Student: How can a binder cover greasy side chains and pair with an exposed strand when acidic and amide groups lie all around them? That is the problem at this site on a phage protein of the N4 Gp49/phage Sf6 gene 66 family.

Target: MKTLTKTYLENLIEKSEYIRHENSTLTICVLTLKSGFVVTGESACISPENFDAQIGREIAYNNAFEKLWQLEGYRQKALGQP

Starting minibinder: EDIKKELIEKFKDYAAVKGYVFDRITESISGNYYFLYYKSKDDPDKKIALAYDKKTGKVTEWDVDSQ

Structure prediction before any mutation:
């Protein structure tokens, strides 16, 4: 079983895309993996006056990225069994 | 490491996370922020993140209810 690291998981990502919804604080991060699998994460600033586009993108990215820990952990367990 | 412990302590009584239980702290991908995640005691689907800006010390509050 490979040790899961941030660098290892980052290497699974082919591209990152960000979607902003107009008139809201919603940001959606779309991660397309090298396998073609897609994961998403989202963020929304609670107080609109405190919205920051970079913070919104980075929280959404982090939320999407956190899913990779579970997905890859499951994949290694499931595929490593006969 | 010490900074993460300091931030957790600093924000333990922060008004926006009253009634929430601290979950974890992580560093943003750019390295410019720390994200402190909290989960509601009463609603497992209700989650909040505090975004701490390392450069300015400013904190903002974010809804993170997505799966």
């Amino acid at each position: 079983m490979k040790t899961l690291t941030k660098t290892y998981l980052e290497n699974l990502i082919e591209k990152s895309e960000y979607i902003r919804h107009e008139n809201s604080t919603l940001t959606i991060c779309v991660l397309t993996l090298k396998s073609g699998f897609v994961v998403t994460g989202e963020s929304a600033c609670i107080s609109p006056e405190n919205f920051d586009a970079q913070i919104g993108r980075e929280i959404a990215y982090n939320n999407a990225f956190e899913k990779l820990w579970q997905l890859e952990g499951y994949r290694q367990k499931a595929l490593g069994q006969p | 490491e010490d900074i993460k412990k300091e931030l957790i302590e600093k924000f333990k009584d922060y008004a926006a996370v009253k009634g929430y239980v601290f979950d974890r702290i992580t560093e943003s991908i750019s390295g410019n922020y720390y994200f402190l995640y909290y989960k509601s005691k009463d609603d497992p689907d209700k989650k909040i993140a505090l975004a701490y800006d390392k450069k300015t010390g400013k904190v903002t509050e974010w809804d993170v209810d997505s799966q």

Tutor: Initially, the binder pairs its fourth strand with the target's strand and rests its sheet against a target helix. All structures and binding changes here are computed, not measured.

Student: Take binder Ile29 to Pro and Lys47 to Arg. The loop isoleucine touches target Glu58 and Tyr61; the third-strand lysine has no steady partner. Does the grip weaken or strengthen?

Tutor: It is predicted to strengthen, and both edits carry forward. Pro29 keeps those contacts and adds target Asn62, while binder Arg47 and Arg24 form salt bridges with target Glu66. Loop stiffening or charge pairing could be responsible.

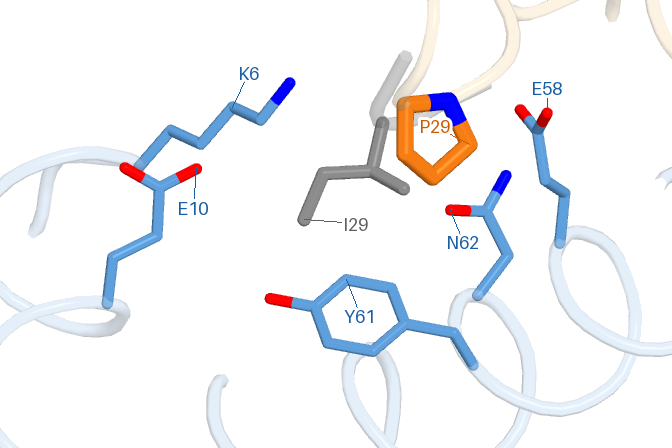
Ile29 to Pro, old side chain gray and new orange, with target residues including Glu58, Tyr61 and Asn62 in blue. Only one of the repeated predictions is pictured each time, with dashes for its possible hydrogen bonds; the description keeps to bonds found in a majority of the models.

Student: Does Pro29 to Gly, with Glu61 to Met, beat the running best? Binder Glu61, on the fourth strand, touches target Ile46 and pairs with its backbone.

Tutor: No, predicted binding weakens. Met61 preserves those contacts, while Gly29 trades its packing for a backbone hydrogen bond to target Glu58. Glycine may loosen the loop, but neither edit is isolated.

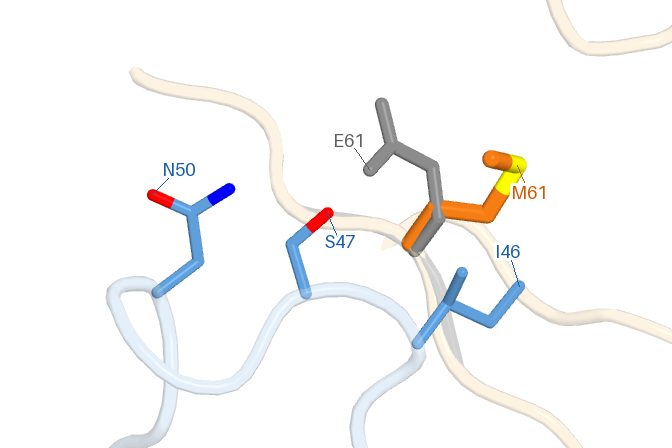
Glu61 to Met beside target Ile46, Ser47 and Asn50.

Student: What would you expect from Asp65 to Thr? This loop aspartate sits against target Glu42, hydrogen-bonds to Asn63 and forms a salt bridge with Lys67.

Tutor: Expect stronger binding, probably, so the edit stays. Thr65 has no steady contact and the bridges to target Glu66 disappear, but binder Thr26 and Tyr37 gain hydrogen bonds to target Asn62 and Asn63, respectively. Relieving repulsion from Glu42 plausibly outweighs the losses.

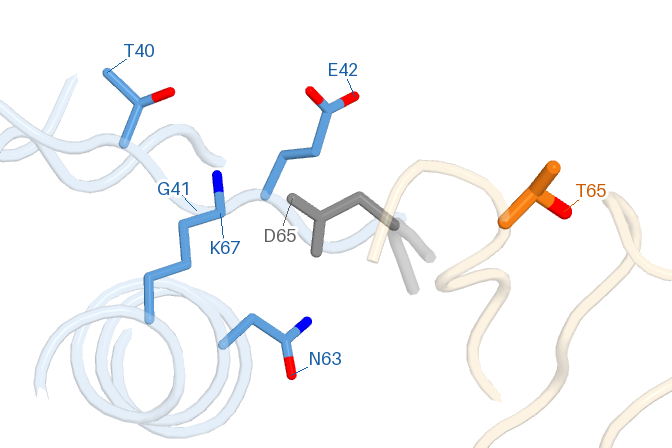
Asp65 to Thr near target Glu42, Asn63 and Lys67.

Student: Does Asp45 to Asn, at a loop position without steady target contact, loosen or tighten the grip?

Tutor: Neither, in the model, so Asp45 stays. Asparagine finds no partner either, suggesting this charge matters little.

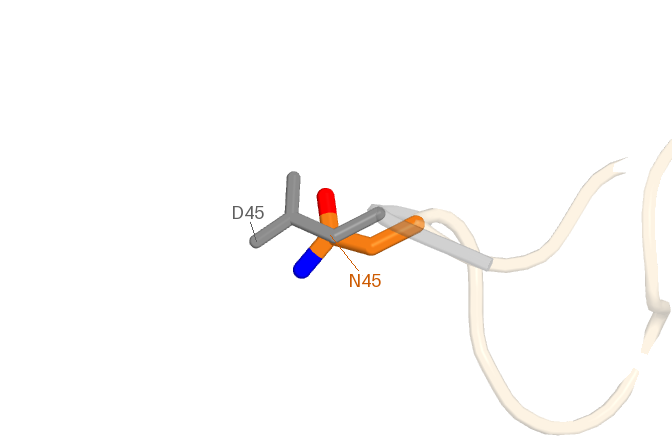
Asp45 to Asn, with no target residue close enough to draw.

Student: Do Lys39 to Val, Trp62 to Asn and Asp63 to Ala improve binding? Second-strand Lys39 has no lasting contact. On the fourth strand, Trp62 nestles against target Ser43, Ala44, Cys45, Phe51, Ile55, Gly56 and Ile59, and binder Asp63 pairs backbones with target Ala44.

Tutor: No, predicted binding is far weaker. The new asparagine reaches only target Ile59, while Ala63 keeps the backbone bond and Val39 remains unengaged. Emptying a largely hydrophobic pocket is the likeliest cause, though the edits come together.

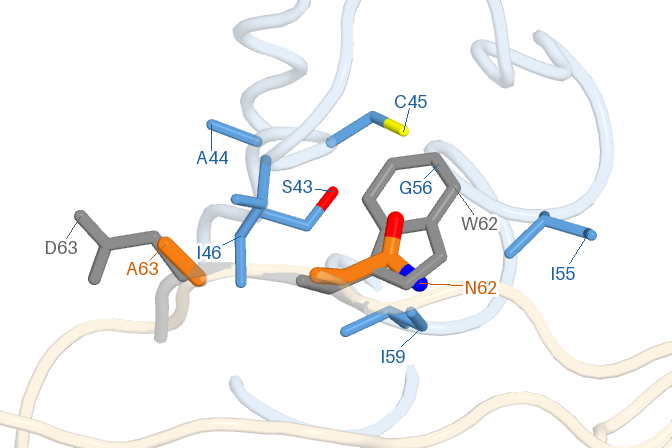
Trp62 to Asn and Asp63 to Ala, with target residues including Ala44, Ile55 and Ile59.

Student: What about Pro29 to Thr alone? The proline currently rests on target Glu58 and Tyr61.

Tutor: Expect roughly unchanged binding; proline stays. Like glycine, threonine exchanges the packing for a backbone bond to target Glu58, so that packing seems dispensable.

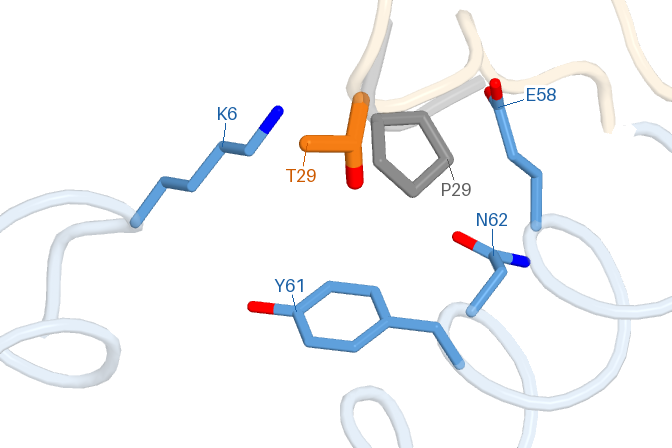
Pro29 to Thr near target Glu58, Tyr61 and Asn62.

Student: Binder Glu27, on the first strand, lacks a steady target partner. Which way does Glu27 to Gln move the grip?

Tutor: The computed grip is essentially unchanged, and the edit is dropped. Glutamine is equally unengaged, which probably explains why.

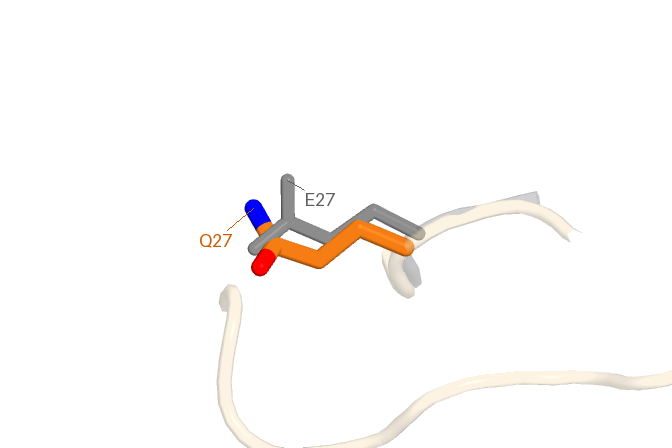
Glu27 to Gln, with no target residue within drawing range.

Student: Does Phe35 to Leu with Trp62 to Tyr bring stronger binding? Second-strand Phe35 lies against target Glu58, Ile59 and Asn62, and the tryptophan occupies its pocket.

Tutor: No, modelled binding falls sharply. Leu35 loses target Glu58. Tyr62 keeps most pocket contacts and hydrogen-bonds to the backbone of target Asp52, but misses Phe51. Its smaller, more polar ring may fill the pocket poorly, though leucine could contribute.

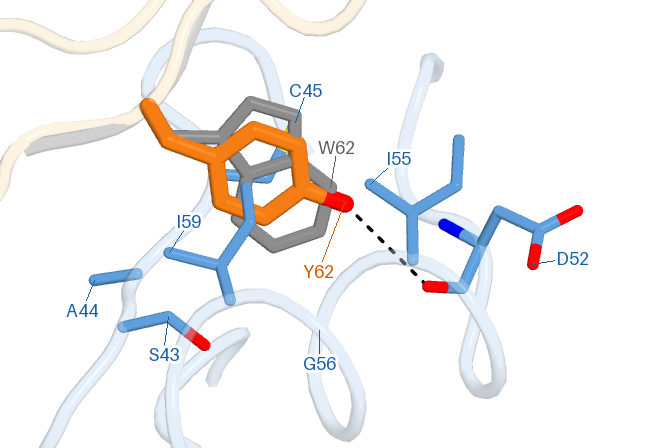
Trp62 to Tyr amid target residues including Cys45, Asp52, Ile55 and Ile59.

Student: What if Phe35 to Leu comes with Val64 to Ala and Ser66 to Asn? In the binder's tail, Val64 grazes target Glu42, Ile59 and Asn63, and Ser66 hydrogen-bonds to target Glu42.

Tutor: Expect stronger binding; this becomes the running best. Leu35 touches only target Ile59. Ala64 bonds through its backbone to target Asn63, while Asn66 touches that residue and hydrogen-bonds to its backbone and to target Glu66. Binder Arg47 engages both as well. This polar network may outweigh hydrogen bonds lost from binder Thr26 and Tyr37, though no edit earns separate credit. Leucine's acceptability here points to tyrosine as the previous design's problem.

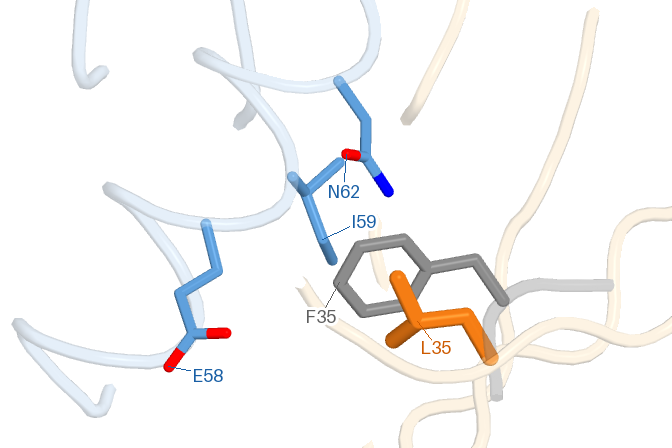
Phe35 to Leu facing target Glu58, Ile59 and Asn62.

Student: Do Lys10 to Arg, Asp63 to Ala and Thr65 to Ser weaken or strengthen the grip? Helical Lys10 has no steady contact, Asp63 pairs with target Ala44, and Thr65 brushes target Glu42 and Asn63.

Tutor: They weaken it, by prediction. The backbone pairing survives, Arg10 stays unengaged and Ser65 hydrogen-bonds to target Glu42. However, binder Pro29 loses target Asn62, and binder Asn66 loses its bond to target Glu66, which may explain the decline.

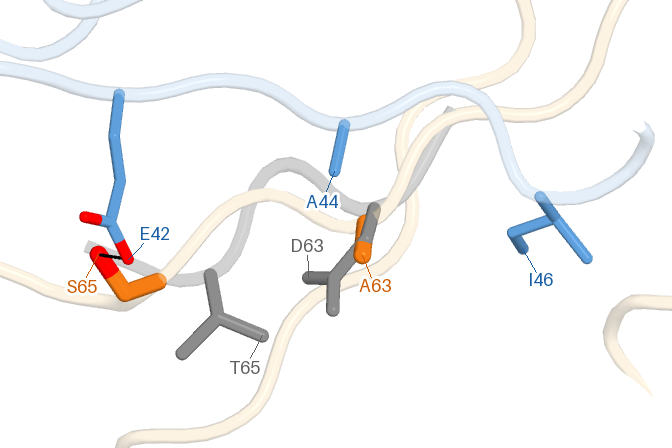
Asp63 to Ala and Thr65 to Ser beside target Glu42, Ala44 and Ile46.

Student: Do Lys10 to Arg, Asp45 to Asn and Thr60 to Ser beat the running best? Only fourth-strand Thr60 has a steady contact, with target Asn50.

Tutor: No, predicted binding about matches it, and none is kept. Ser60 just skims target Asn50 and Ile55, so threonine's methyl apparently adds little.

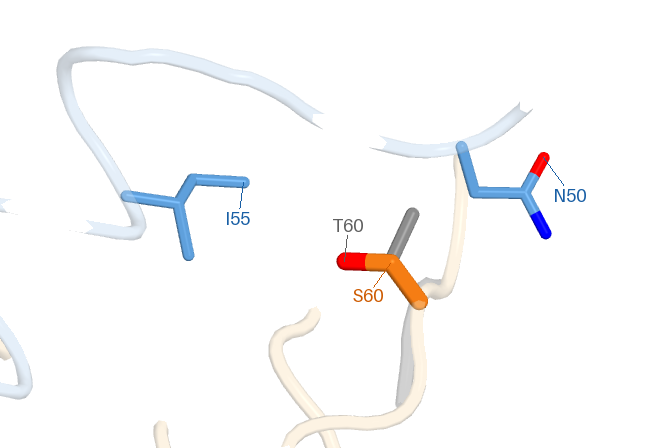
Thr60 to Ser near target Asn50 and Ile55.

Student: And what should I expect from Thr60 to Ser alone, at that same contact?

Tutor: Expect little change; threonine stays. Serine again makes only glancing contact, suggesting its companion edits were masking nothing.

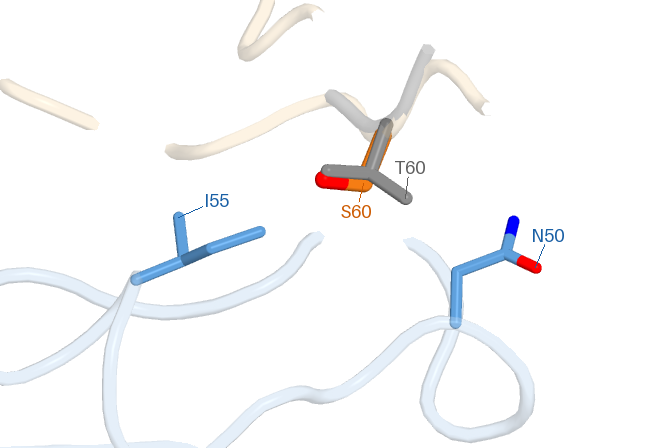
Thr60 to Ser, again with target Asn50 and Ile55.

Student: How do Asn32 to Thr and Asn66 to Tyr affect the grip? Loop residue Asn32 grazes target Gln54, and Asn66 bonds to target Asn63 and Glu66.

Tutor: They weaken the predicted grip greatly. Thr32 still grazes Gln54, but Tyr66 abandons those bonds to lie against target Glu42, and binder Arg47 loses the same partners. The bulky ring probably disrupts the polar network, although it is not tested alone.

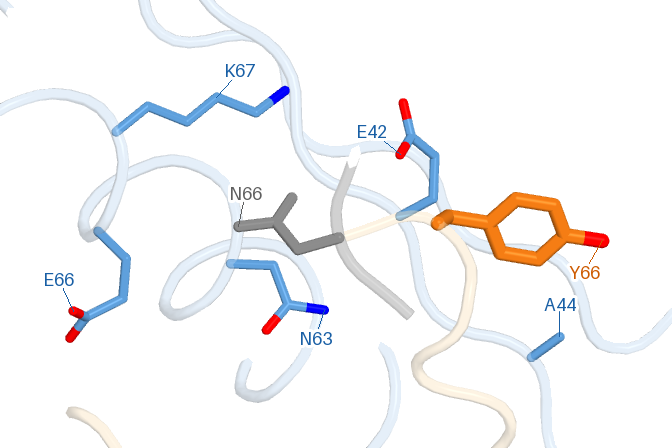
Asn66 to Tyr with target residues including Glu42, Asn63 and Glu66.

Student: Does Glu6 to Lys, at a helix position with no steady target contact, bring stronger binding?

Tutor: No, computed binding is about level, so Glu6 stays. Lysine also makes no contact, presumably lying too far from the target's acids.

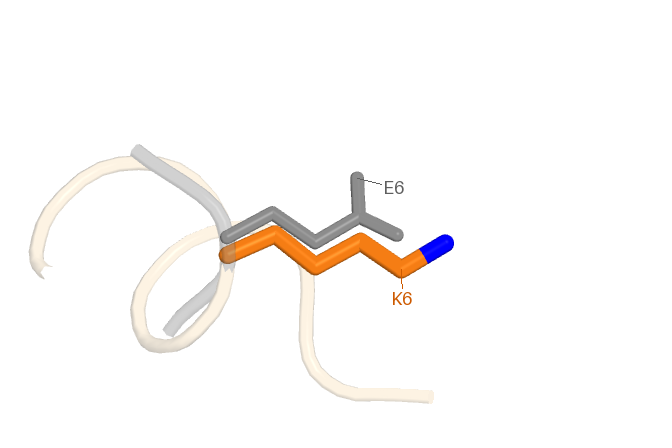
Glu6 to Lys, with no target residue near enough to show.

Student: What would you expect from Thr60 to Asn, where threonine leans on target Asn50?

Tutor: Expect weaker binding, likely. Asn60 still touches Asn50, while binder Tyr37 loses its hydrogen bond to target Asn62. That loss may matter, but the local contacts offer no explanation.

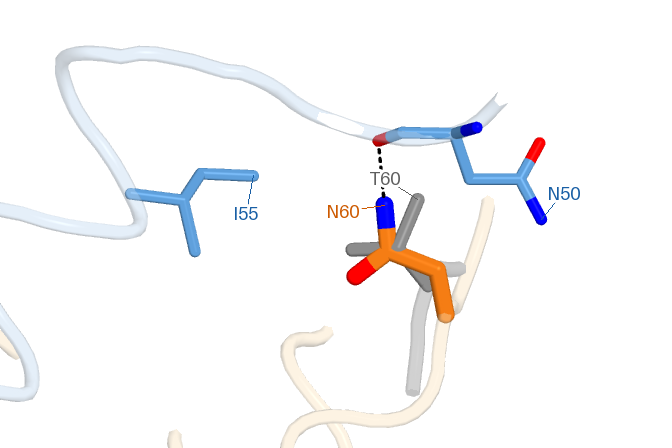
Thr60 to Asn beside target Asn50 and Ile55.

Student: Do Glu61 to Ile, Asp63 to Ala and Ala64 to Ser loosen or tighten the grip? The old residues bond through their backbones to target Ile46, Ala44 and Asn63, respectively.

Tutor: They loosen it in the model. Strand pairing persists, but Ser64 only brushes target Asn63, and binder Asn66 loses target Glu66. A disturbed tail is a plausible cause.

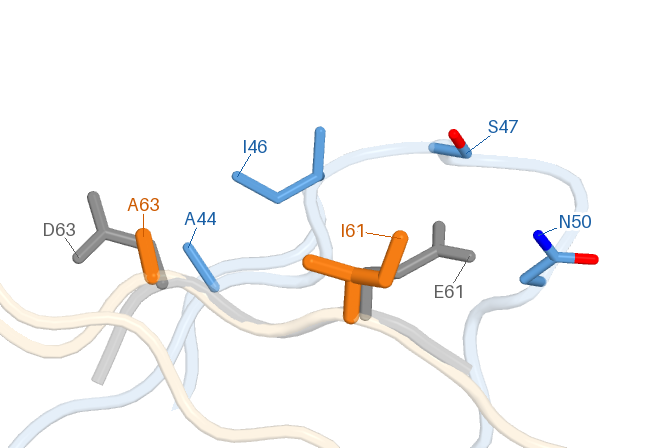
Glu61 to Ile and Asp63 to Ala along target Ala44, Ile46, Ser47 and Asn50.

Student: Which design is best overall?

Tutor: The one combining Ile29 to Pro, Phe35 to Leu, Lys47 to Arg, Val64 to Ala, Asp65 to Thr and Ser66 to Asn. It is predicted to bind far better than the start, with a confidently modelled interface.

Final sequence: EDIKKELIEKFKDYAAVKGYVFDRITESPSGNYYLLYYKSKDDPDKRIALAYDKKTGKVTEWDATNQ

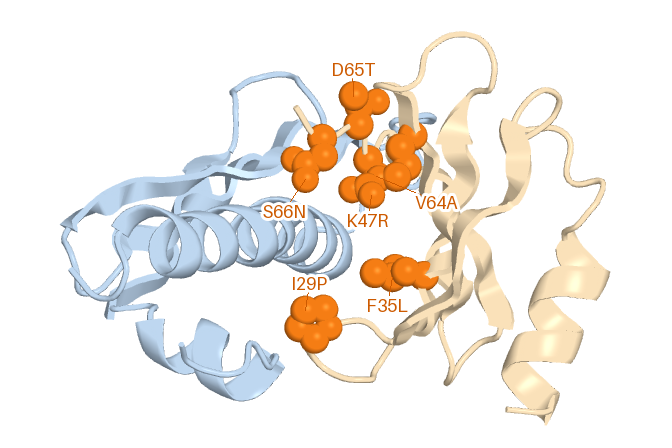
The final complex, target pale blue and binder pale orange, with side chains that differ from the start as orange spheres.

Student: So what does this target want?

Tutor: The predictions favor binder Trp62 in the pocket between the target's strand and helix, flanked by backbone pairing from binder positions 61 and 63. Along the helix, they retain binder Ser28 and Ser30 bonding to target Glu58, Tyr33 and a hydrophobic residue at 35 covering the target's isoleucines, and Tyr37 bonding to target Asn62. They favor binder Arg47, Ala64 and Asn66 together around target Asn63 and Glu66, and neutral Thr65 near target Glu42. Proline or threonine suits binder position 29, and threonine or serine suits 60.

In the binder, they argue against aspartate at 65 and asparagine at 60. From combined edits only, they also discourage smaller residues at 62, tyrosine at 66 and glycine at 29. Alanine at 63 and hydrophobic replacements at 61 appear only in designs predicted to be weaker, so they deserve caution even though the backbone pairing survives.